The surface that the binder covers is a largely helical patch, edged by loops, on a BON domain-containing protein from a Planctomycetaceae bacterium. The binder is a helical minibinder of 82 residues. All structures and outcomes here are computed, and none has been confirmed by experiment.

Target sequence: MTAIALEYAKRQTNKHPHAVREDQEEEFLRQEMKRNVQAALHGTGFHELRRVDVLGEEGHVTLDGTVSRYYLKQVAQTVAHKLEGVRSVTNRIRVLQRNRVEATG

Starting binder: SESIEEHKGFAKELYSLLKKRPGKKFRKLRPIALNIIVDVLGIHVHHHHHHHDDDDEEDIQKLNKKFDEFILEVLEVKKEEQ

Each trial mutates the baseline, meaning the best binder so far, which at first is the starting design.

Trial 1. Phe10Leu/Glu13Lys changes two residues in the binder's first helix. Their contacts are unknown, because the starting design cannot be placed reliably on the target. True or false: this variant is predicted to bind less tightly than the baseline.

Prediction: True, it binds less tightly, and the baseline stays. The variant's placement is also uncertain, so contacts offer no explanation and neither mutation can be singled out.

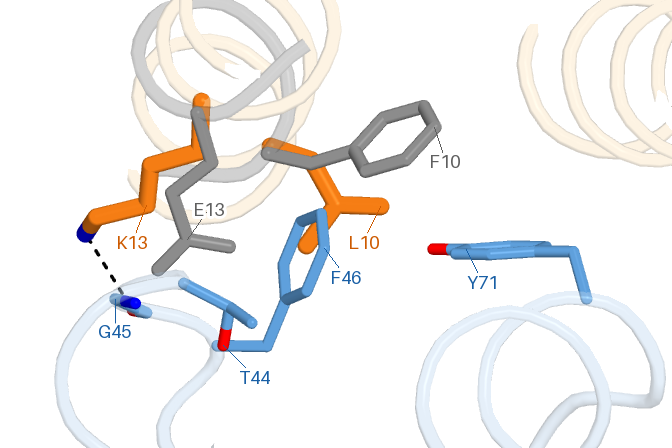
Phe10Leu/Glu13Lys near target Thr44, Gly45, Phe46 and Tyr71, with the old binder laid onto the new pose; old side chains are gray, new ones orange and target residues blue. The close-ups each come from a single predicted structure, whose polar contacts are dashed; the discussion ignores those that don't recur across predictions.

Trial 2. Glu6Arg/Lys78Leu reverses a charge in the first helix and removes one in the third, again with no dependable contacts to go on. Is the expected effect on affinity positive, negative or null?

Prediction: Negative, most likely, so the pair is dropped. The binder still has no settled position, and either mutation could be responsible.

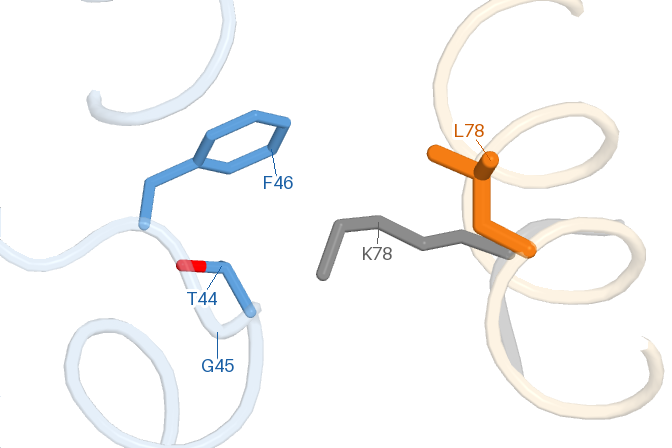
Lys78Leu with target Thr44, Gly45 and Phe46.

Trial 3. Phe26Arg replaces an aromatic residue in the second helix, its contacts likewise unknown, with a charged one. Would the variant be preferred over the baseline for engaging the target?

Prediction: Yes, it is expected to bind better, and it becomes the baseline. The binder now has a defined position, although Arg26 makes no lasting contact with the target. The benefit may be indirect, perhaps through the binder's own fold.

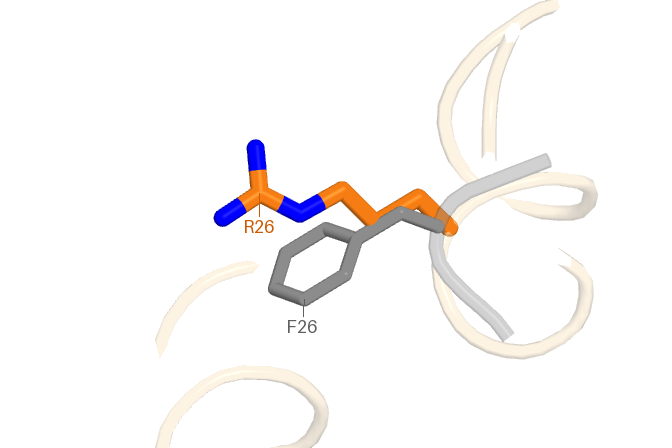
Phe26Arg, with no target residue close enough to draw.

Trial 4. Glu2Asp shortens an acidic side chain in the binder's opening loop, where it grazes target Lys73, Gln74 and Gln77. Is this a predicted gain-of-affinity mutation?

Prediction: No, affinity is about unchanged, and Glu2 stays. Asp2 has no regular contact with the target, which suggests that those glancing contacts contribute little.

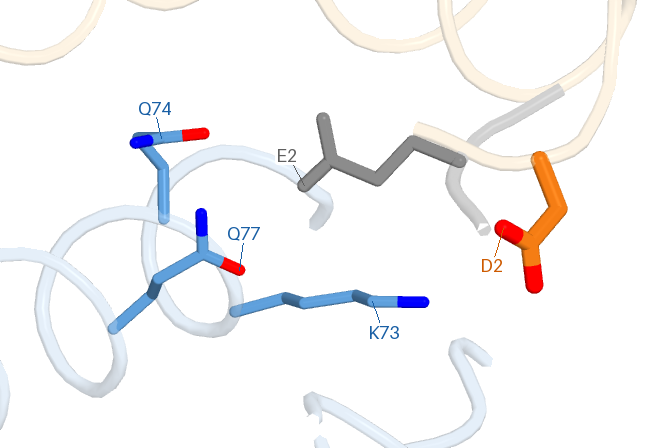
Glu2Asp with target Lys73, Gln74 and Gln77.

Trial 5. Glu13Tyr replaces a residue that rests against target Arg69 and Tyr70 and hydrogen-bonds to Gln97 and to the backbone of Tyr70 and Tyr71. Does it reduce the binder's predicted affinity?

Prediction: Yes, affinity seems to fall sharply, and Glu13 is kept. The variant cannot be placed reliably. A carboxylate can accept hydrogen bonds from exposed backbone NH groups at the start of a helix, and a bulky, neutral tyrosine probably cannot reproduce that arrangement.

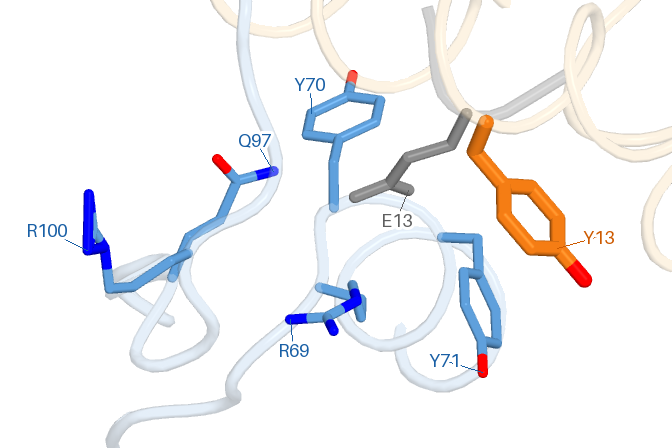
Glu13Tyr with target Arg69, Tyr70, Tyr71, Gln97 and Arg100.

Trial 6. His7Tyr/Phe10Ala alters neighboring turns of the first helix. His7 has no consistent target contact, while Phe10 lies against target Tyr70, Tyr71 and Gln74. True or false: the variant is predicted to bind less tightly than the baseline.

Prediction: False; it binds more tightly and becomes the baseline. Tyr7 meets target Gln74, and Ala10 keeps the partners that Phe10 had. Binder Leu14 and Leu17 now reach target Tyr71, and binder Leu75 reaches Val75. Meanwhile, binder Asp68 loses its hydrogen bond to target Gln74, Ile71 its contact with Gln74, and Lys78 its contact with Gly45. The smaller alanine may let the helix settle closer, but the two mutations cannot be credited separately.

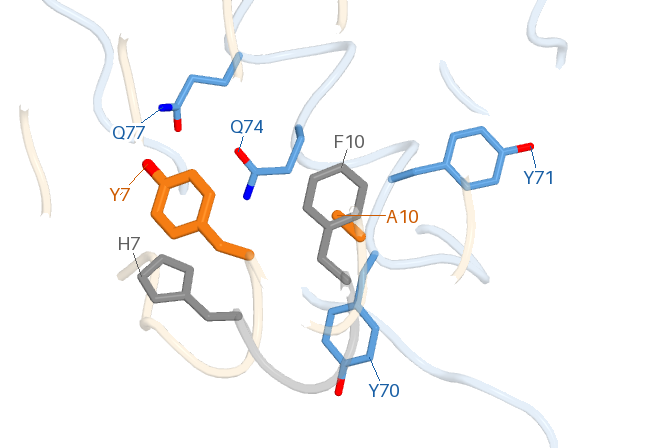
His7Tyr/Phe10Ala with target Tyr70, Tyr71, Gln74 and Gln77.

Trial 7. Glu58Arg reverses a charge in the third helix, at a position with no persistent target contact. Rate its expected effect on affinity as positive, negative or null.

Prediction: Null, most likely, so Glu58 remains. Arg58 also stays clear of the target, which presumably makes the charge here unimportant.

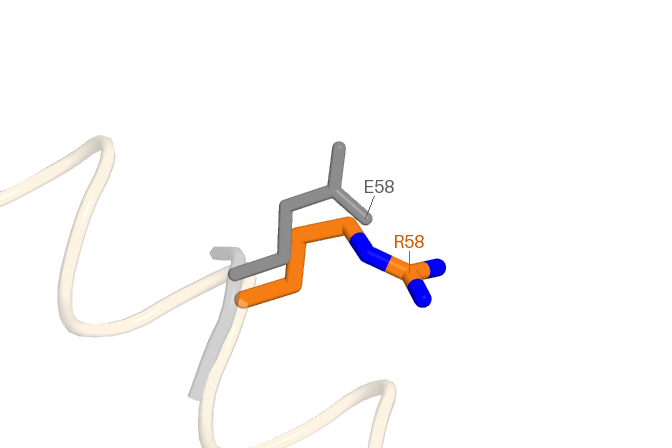
Glu58Arg, with no target residue near enough to show.

Trial 8. Tyr7Arg/Glu13Lys puts two positive charges into the first helix. Tyr7 touches target Gln74, while Glu13 sits against target Arg69, Tyr70 and Tyr71 and retains its hydrogen bonds to the backbone and Gln97. Would this variant be preferred for engaging the target?

Prediction: No, the baseline is expected to bind far better and is retained. The variant has no trustworthy pose. Lysine cannot accept hydrogen bonds as glutamate does and may be repelled by target Arg69, though Tyr7Arg could also contribute.

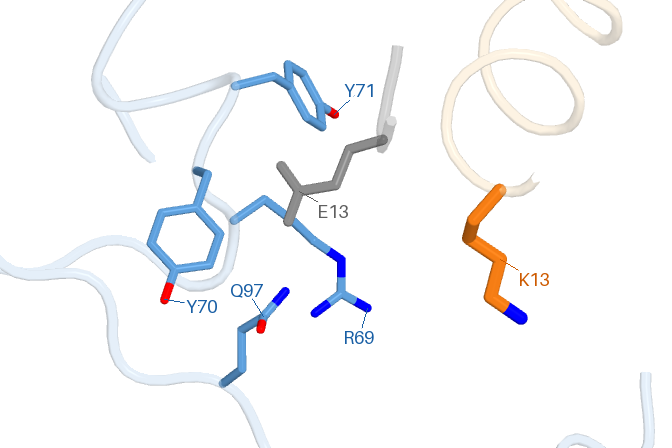
Glu13Lys with target Arg69, Tyr70, Tyr71 and Gln97, the variant laid onto the earlier design's pose.

Trial 9. Lys78Arg exchanges one basic residue for another in the third helix. Lys78 hydrogen-bonds to the backbone of target Thr44 and leans on Phe46. Does the exchange bring a gain in predicted affinity?

Prediction: No, affinity is essentially unchanged, and Lys78 stays. Arg78 keeps these contacts and adds a hydrogen bond to the backbone of target Gly45. Either long hydrogen-bond donor seems adequate here.

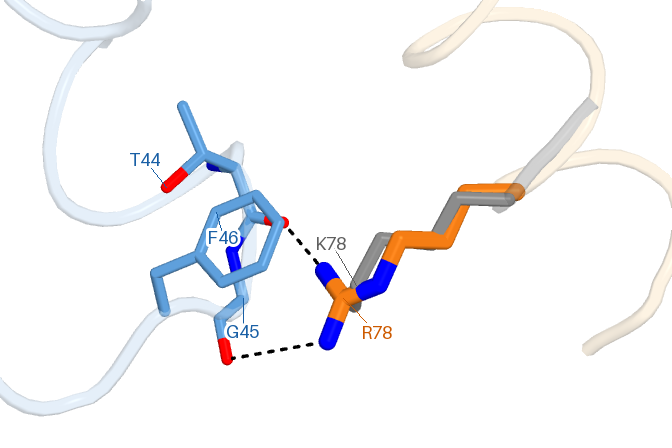
Lys78Arg with target Thr44, Gly45 and Phe46.

Trial 10. Leu72Phe enlarges a hydrophobic residue in the third helix that nestles against target Thr78 and Lys82. Does it reduce predicted affinity?

Prediction: Yes, affinity seems to drop steeply, so Leu72 is kept. The binder no longer docks in a dependable way. A rigid aromatic ring may be too large for the space that leucine fills.

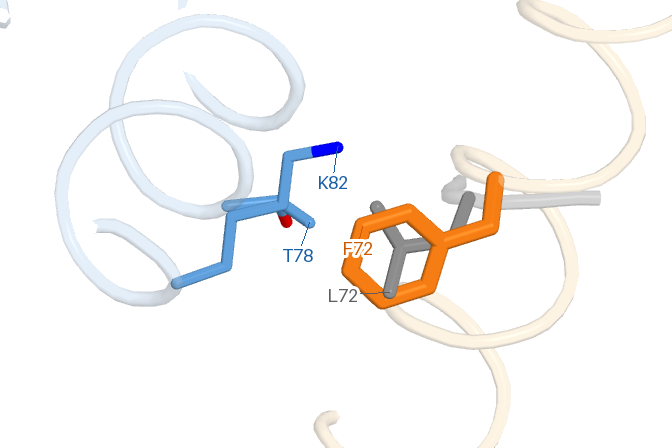
Leu72Phe with target Thr78 and Lys82.

Trial 11. Ala10Glu puts an acidic side chain where alanine contacts target Tyr70, Tyr71 and Gln74. True or false: the variant is predicted to bind less tightly than the baseline.

Prediction: True, it binds far less tightly, and Ala10 stays. Its position on the target becomes uncertain. Size alone is an unlikely cause, since an earlier baseline docks with phenylalanine here. Burying a charge against the target's tyrosines is the more plausible cost.

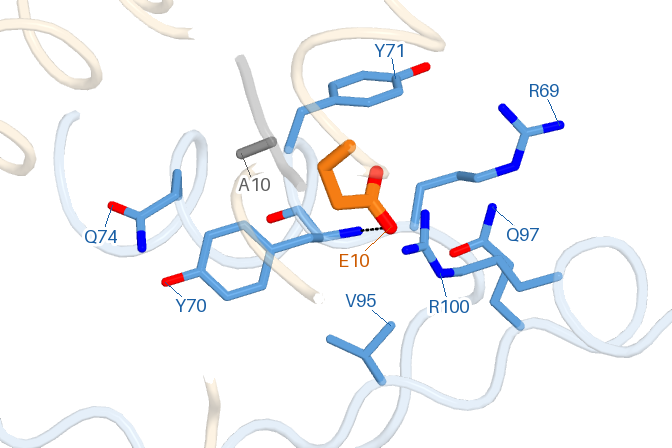
Ala10Glu with target Arg69, Tyr70, Tyr71, Gln74, Val95, Gln97 and Arg100.

Trial 12. Lys8Leu makes a first-helix position hydrophobic, where the lysine has no sustained contact with the target. Rate it as positive, negative or null for predicted affinity.

Prediction: Positive, most likely, and by a large margin; this is the new baseline. Leu8 does not engage the target either, so contacts do not explain the gain. Leucine might stabilize the binder's helices in an arrangement that suits the target.

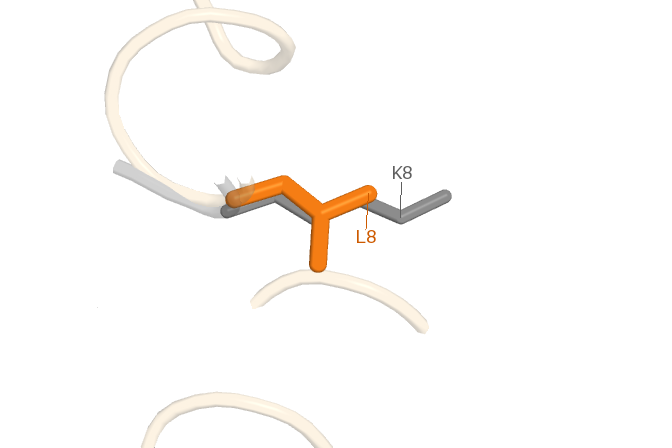
Lys8Leu, with no target residue within drawing range.

Trial 13. Leu72Ile changes the branching, but not the size, of the side chain next to target Thr78 and Lys82. Would the variant be preferred over the baseline?

Prediction: No; neither is expected to bind better, and Leu72 remains. Ile72 touches the same target residues. Together with the phenylalanine result, this suggests that the site suits a medium-sized aliphatic group.

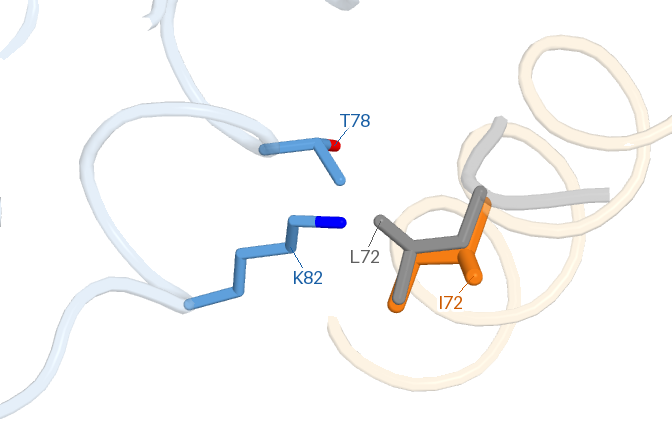
Leu72Ile with target Thr78 and Lys82.

Trial 14. Ser16Glu adds a negative charge to the first helix, replacing a serine with no regular target contact. Is it a predicted gain-of-affinity mutation?

Prediction: Yes, affinity improves, and the variant becomes the baseline. Glu16 forms no lasting target contact that would account for this. Glutamate favors helices more than serine does and could pair with the binder's nearby lysines, so a steadier helix is one possibility.

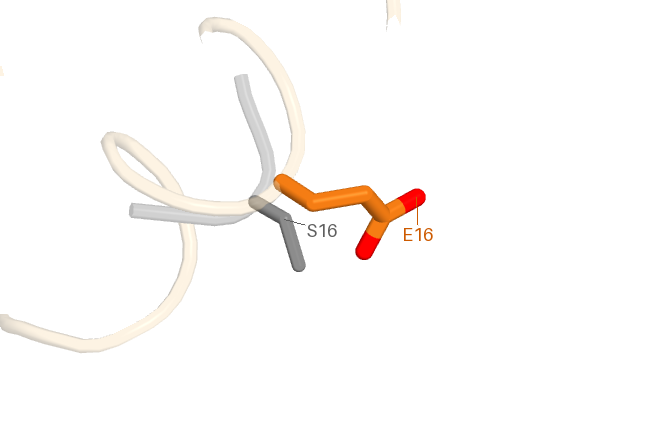
Ser16Glu, with no target residue close enough to appear.

Trial 15. Glu13Trp places a large aromatic group where glutamate touches target Arg69, Tyr70 and Tyr71 and hydrogen-bonds to Gln97 and the backbone of both tyrosines. Does it reduce predicted affinity?

Prediction: Yes, affinity seems to decrease greatly, and Glu13 stays. No reliable placement emerges. As with tyrosine, extra ring surface apparently cannot make up for the carboxylate's hydrogen bonds.

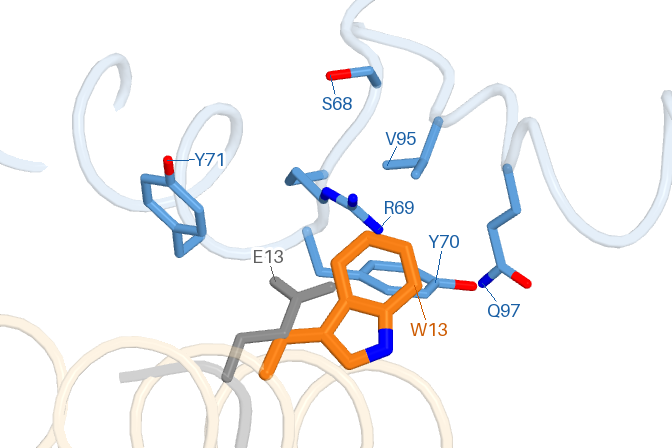
Glu13Trp with target Ser68, Arg69, Tyr70, Tyr71, Val95 and Gln97.

Trial 16. Asp68Ser alters a third-helix residue that rests on target Thr78 and hydrogen-bonds to Thr78 and His81. True or false: the variant is predicted to bind less tightly than the baseline.

Prediction: True, it binds less tightly, so Asp68 is retained. Ser68 only brushes target Thr78. Elsewhere, binder Leu75 gains contact with target Thr44, and binder Glu6 stops pressing against Lys73. Serine is probably too short to maintain the aspartate's hydrogen bonds.

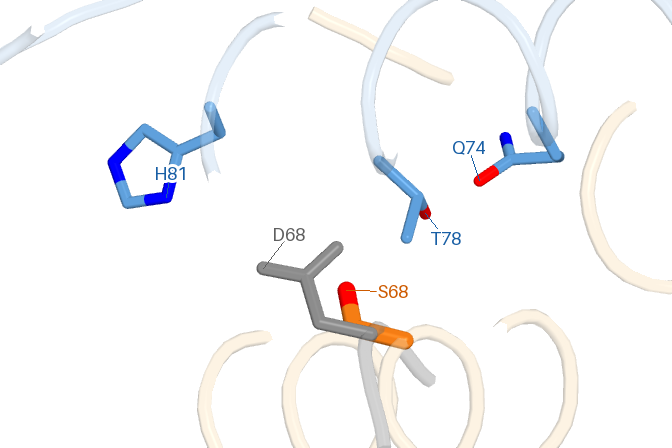
Asp68Ser with target Gln74, Thr78 and His81.

Trial 17. Asn64Arg lengthens a third-helix side chain that only skims target Gln77. Is its expected effect on affinity positive, negative or null?

Prediction: Null, most likely, and Asn64 stays. Arg64 lies against target Gln77 and hydrogen-bonds to Thr78 and to both the side chain and backbone of Gln74. Binder Leu75 also reaches target Thr44, but binder Asp68 loses its hydrogen bond to His81. The gains and the loss may cancel.

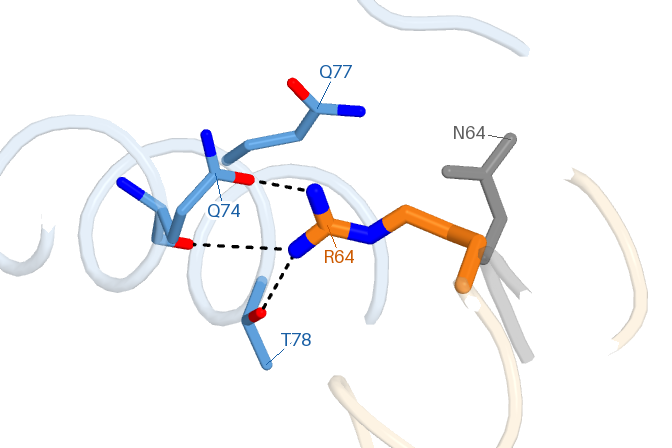
Asn64Arg with target Gln74, Gln77 and Thr78.

The best design overall carries His7Tyr/Lys8Leu/Phe10Ala/Ser16Glu/Phe26Arg. It is predicted to bind far better than the starting design, and its interface is modelled with confidence.

Final binder: SESIEEYLGAAKELYELLKKRPGKKRRKLRPIALNIIVDVLGIHVHHHHHHHDDDDEEDIQKLNKKFDEFILEVLEVKKEEQ

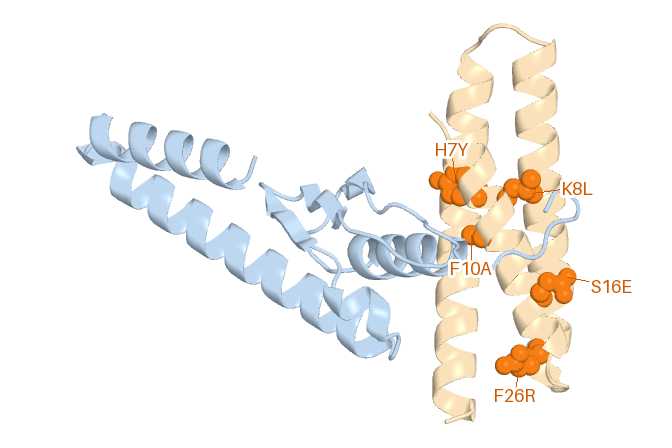
The whole final complex, with the target pale blue, the binder pale orange and the side chains that differ from the start as orange spheres.

Against this target, the predictions favor a binder whose first and third helices cover the helix running from target Tyr70 to Lys82. In the binder's first helix, they favor glutamate at position 13, hydrogen-bonded to target Gln97 and the backbone of Tyr70 and Tyr71. Nonpolar Ala10, Leu14 and Leu17 gather around target Tyr71, while binder Tyr7 meets Gln74 and Glu6 forms a salt bridge with Lys73.

In the third helix, the predictions favor aspartate at 68 for target Thr78 and His81, leucine or isoleucine at 72 for Thr78 and Lys82, and lysine or arginine at 78 for the Thr44 backbone and Phe46. Binder Phe67, Ile71 and Leu75 add nonpolar cover across target Gln74, Val75 and Thr78. Off the interface, Leu8, Glu16 and Arg26 are each favored, probably for indirect reasons.

The predictions argue against aromatic residues at binder position 13, and probably lysine too, although it appears only alongside other mutations. They also disfavor glutamate at 10, phenylalanine at 72 and serine at 68. Extra hydrogen bonds, such as those from arginine at 64 or 78, do not necessarily improve predicted affinity.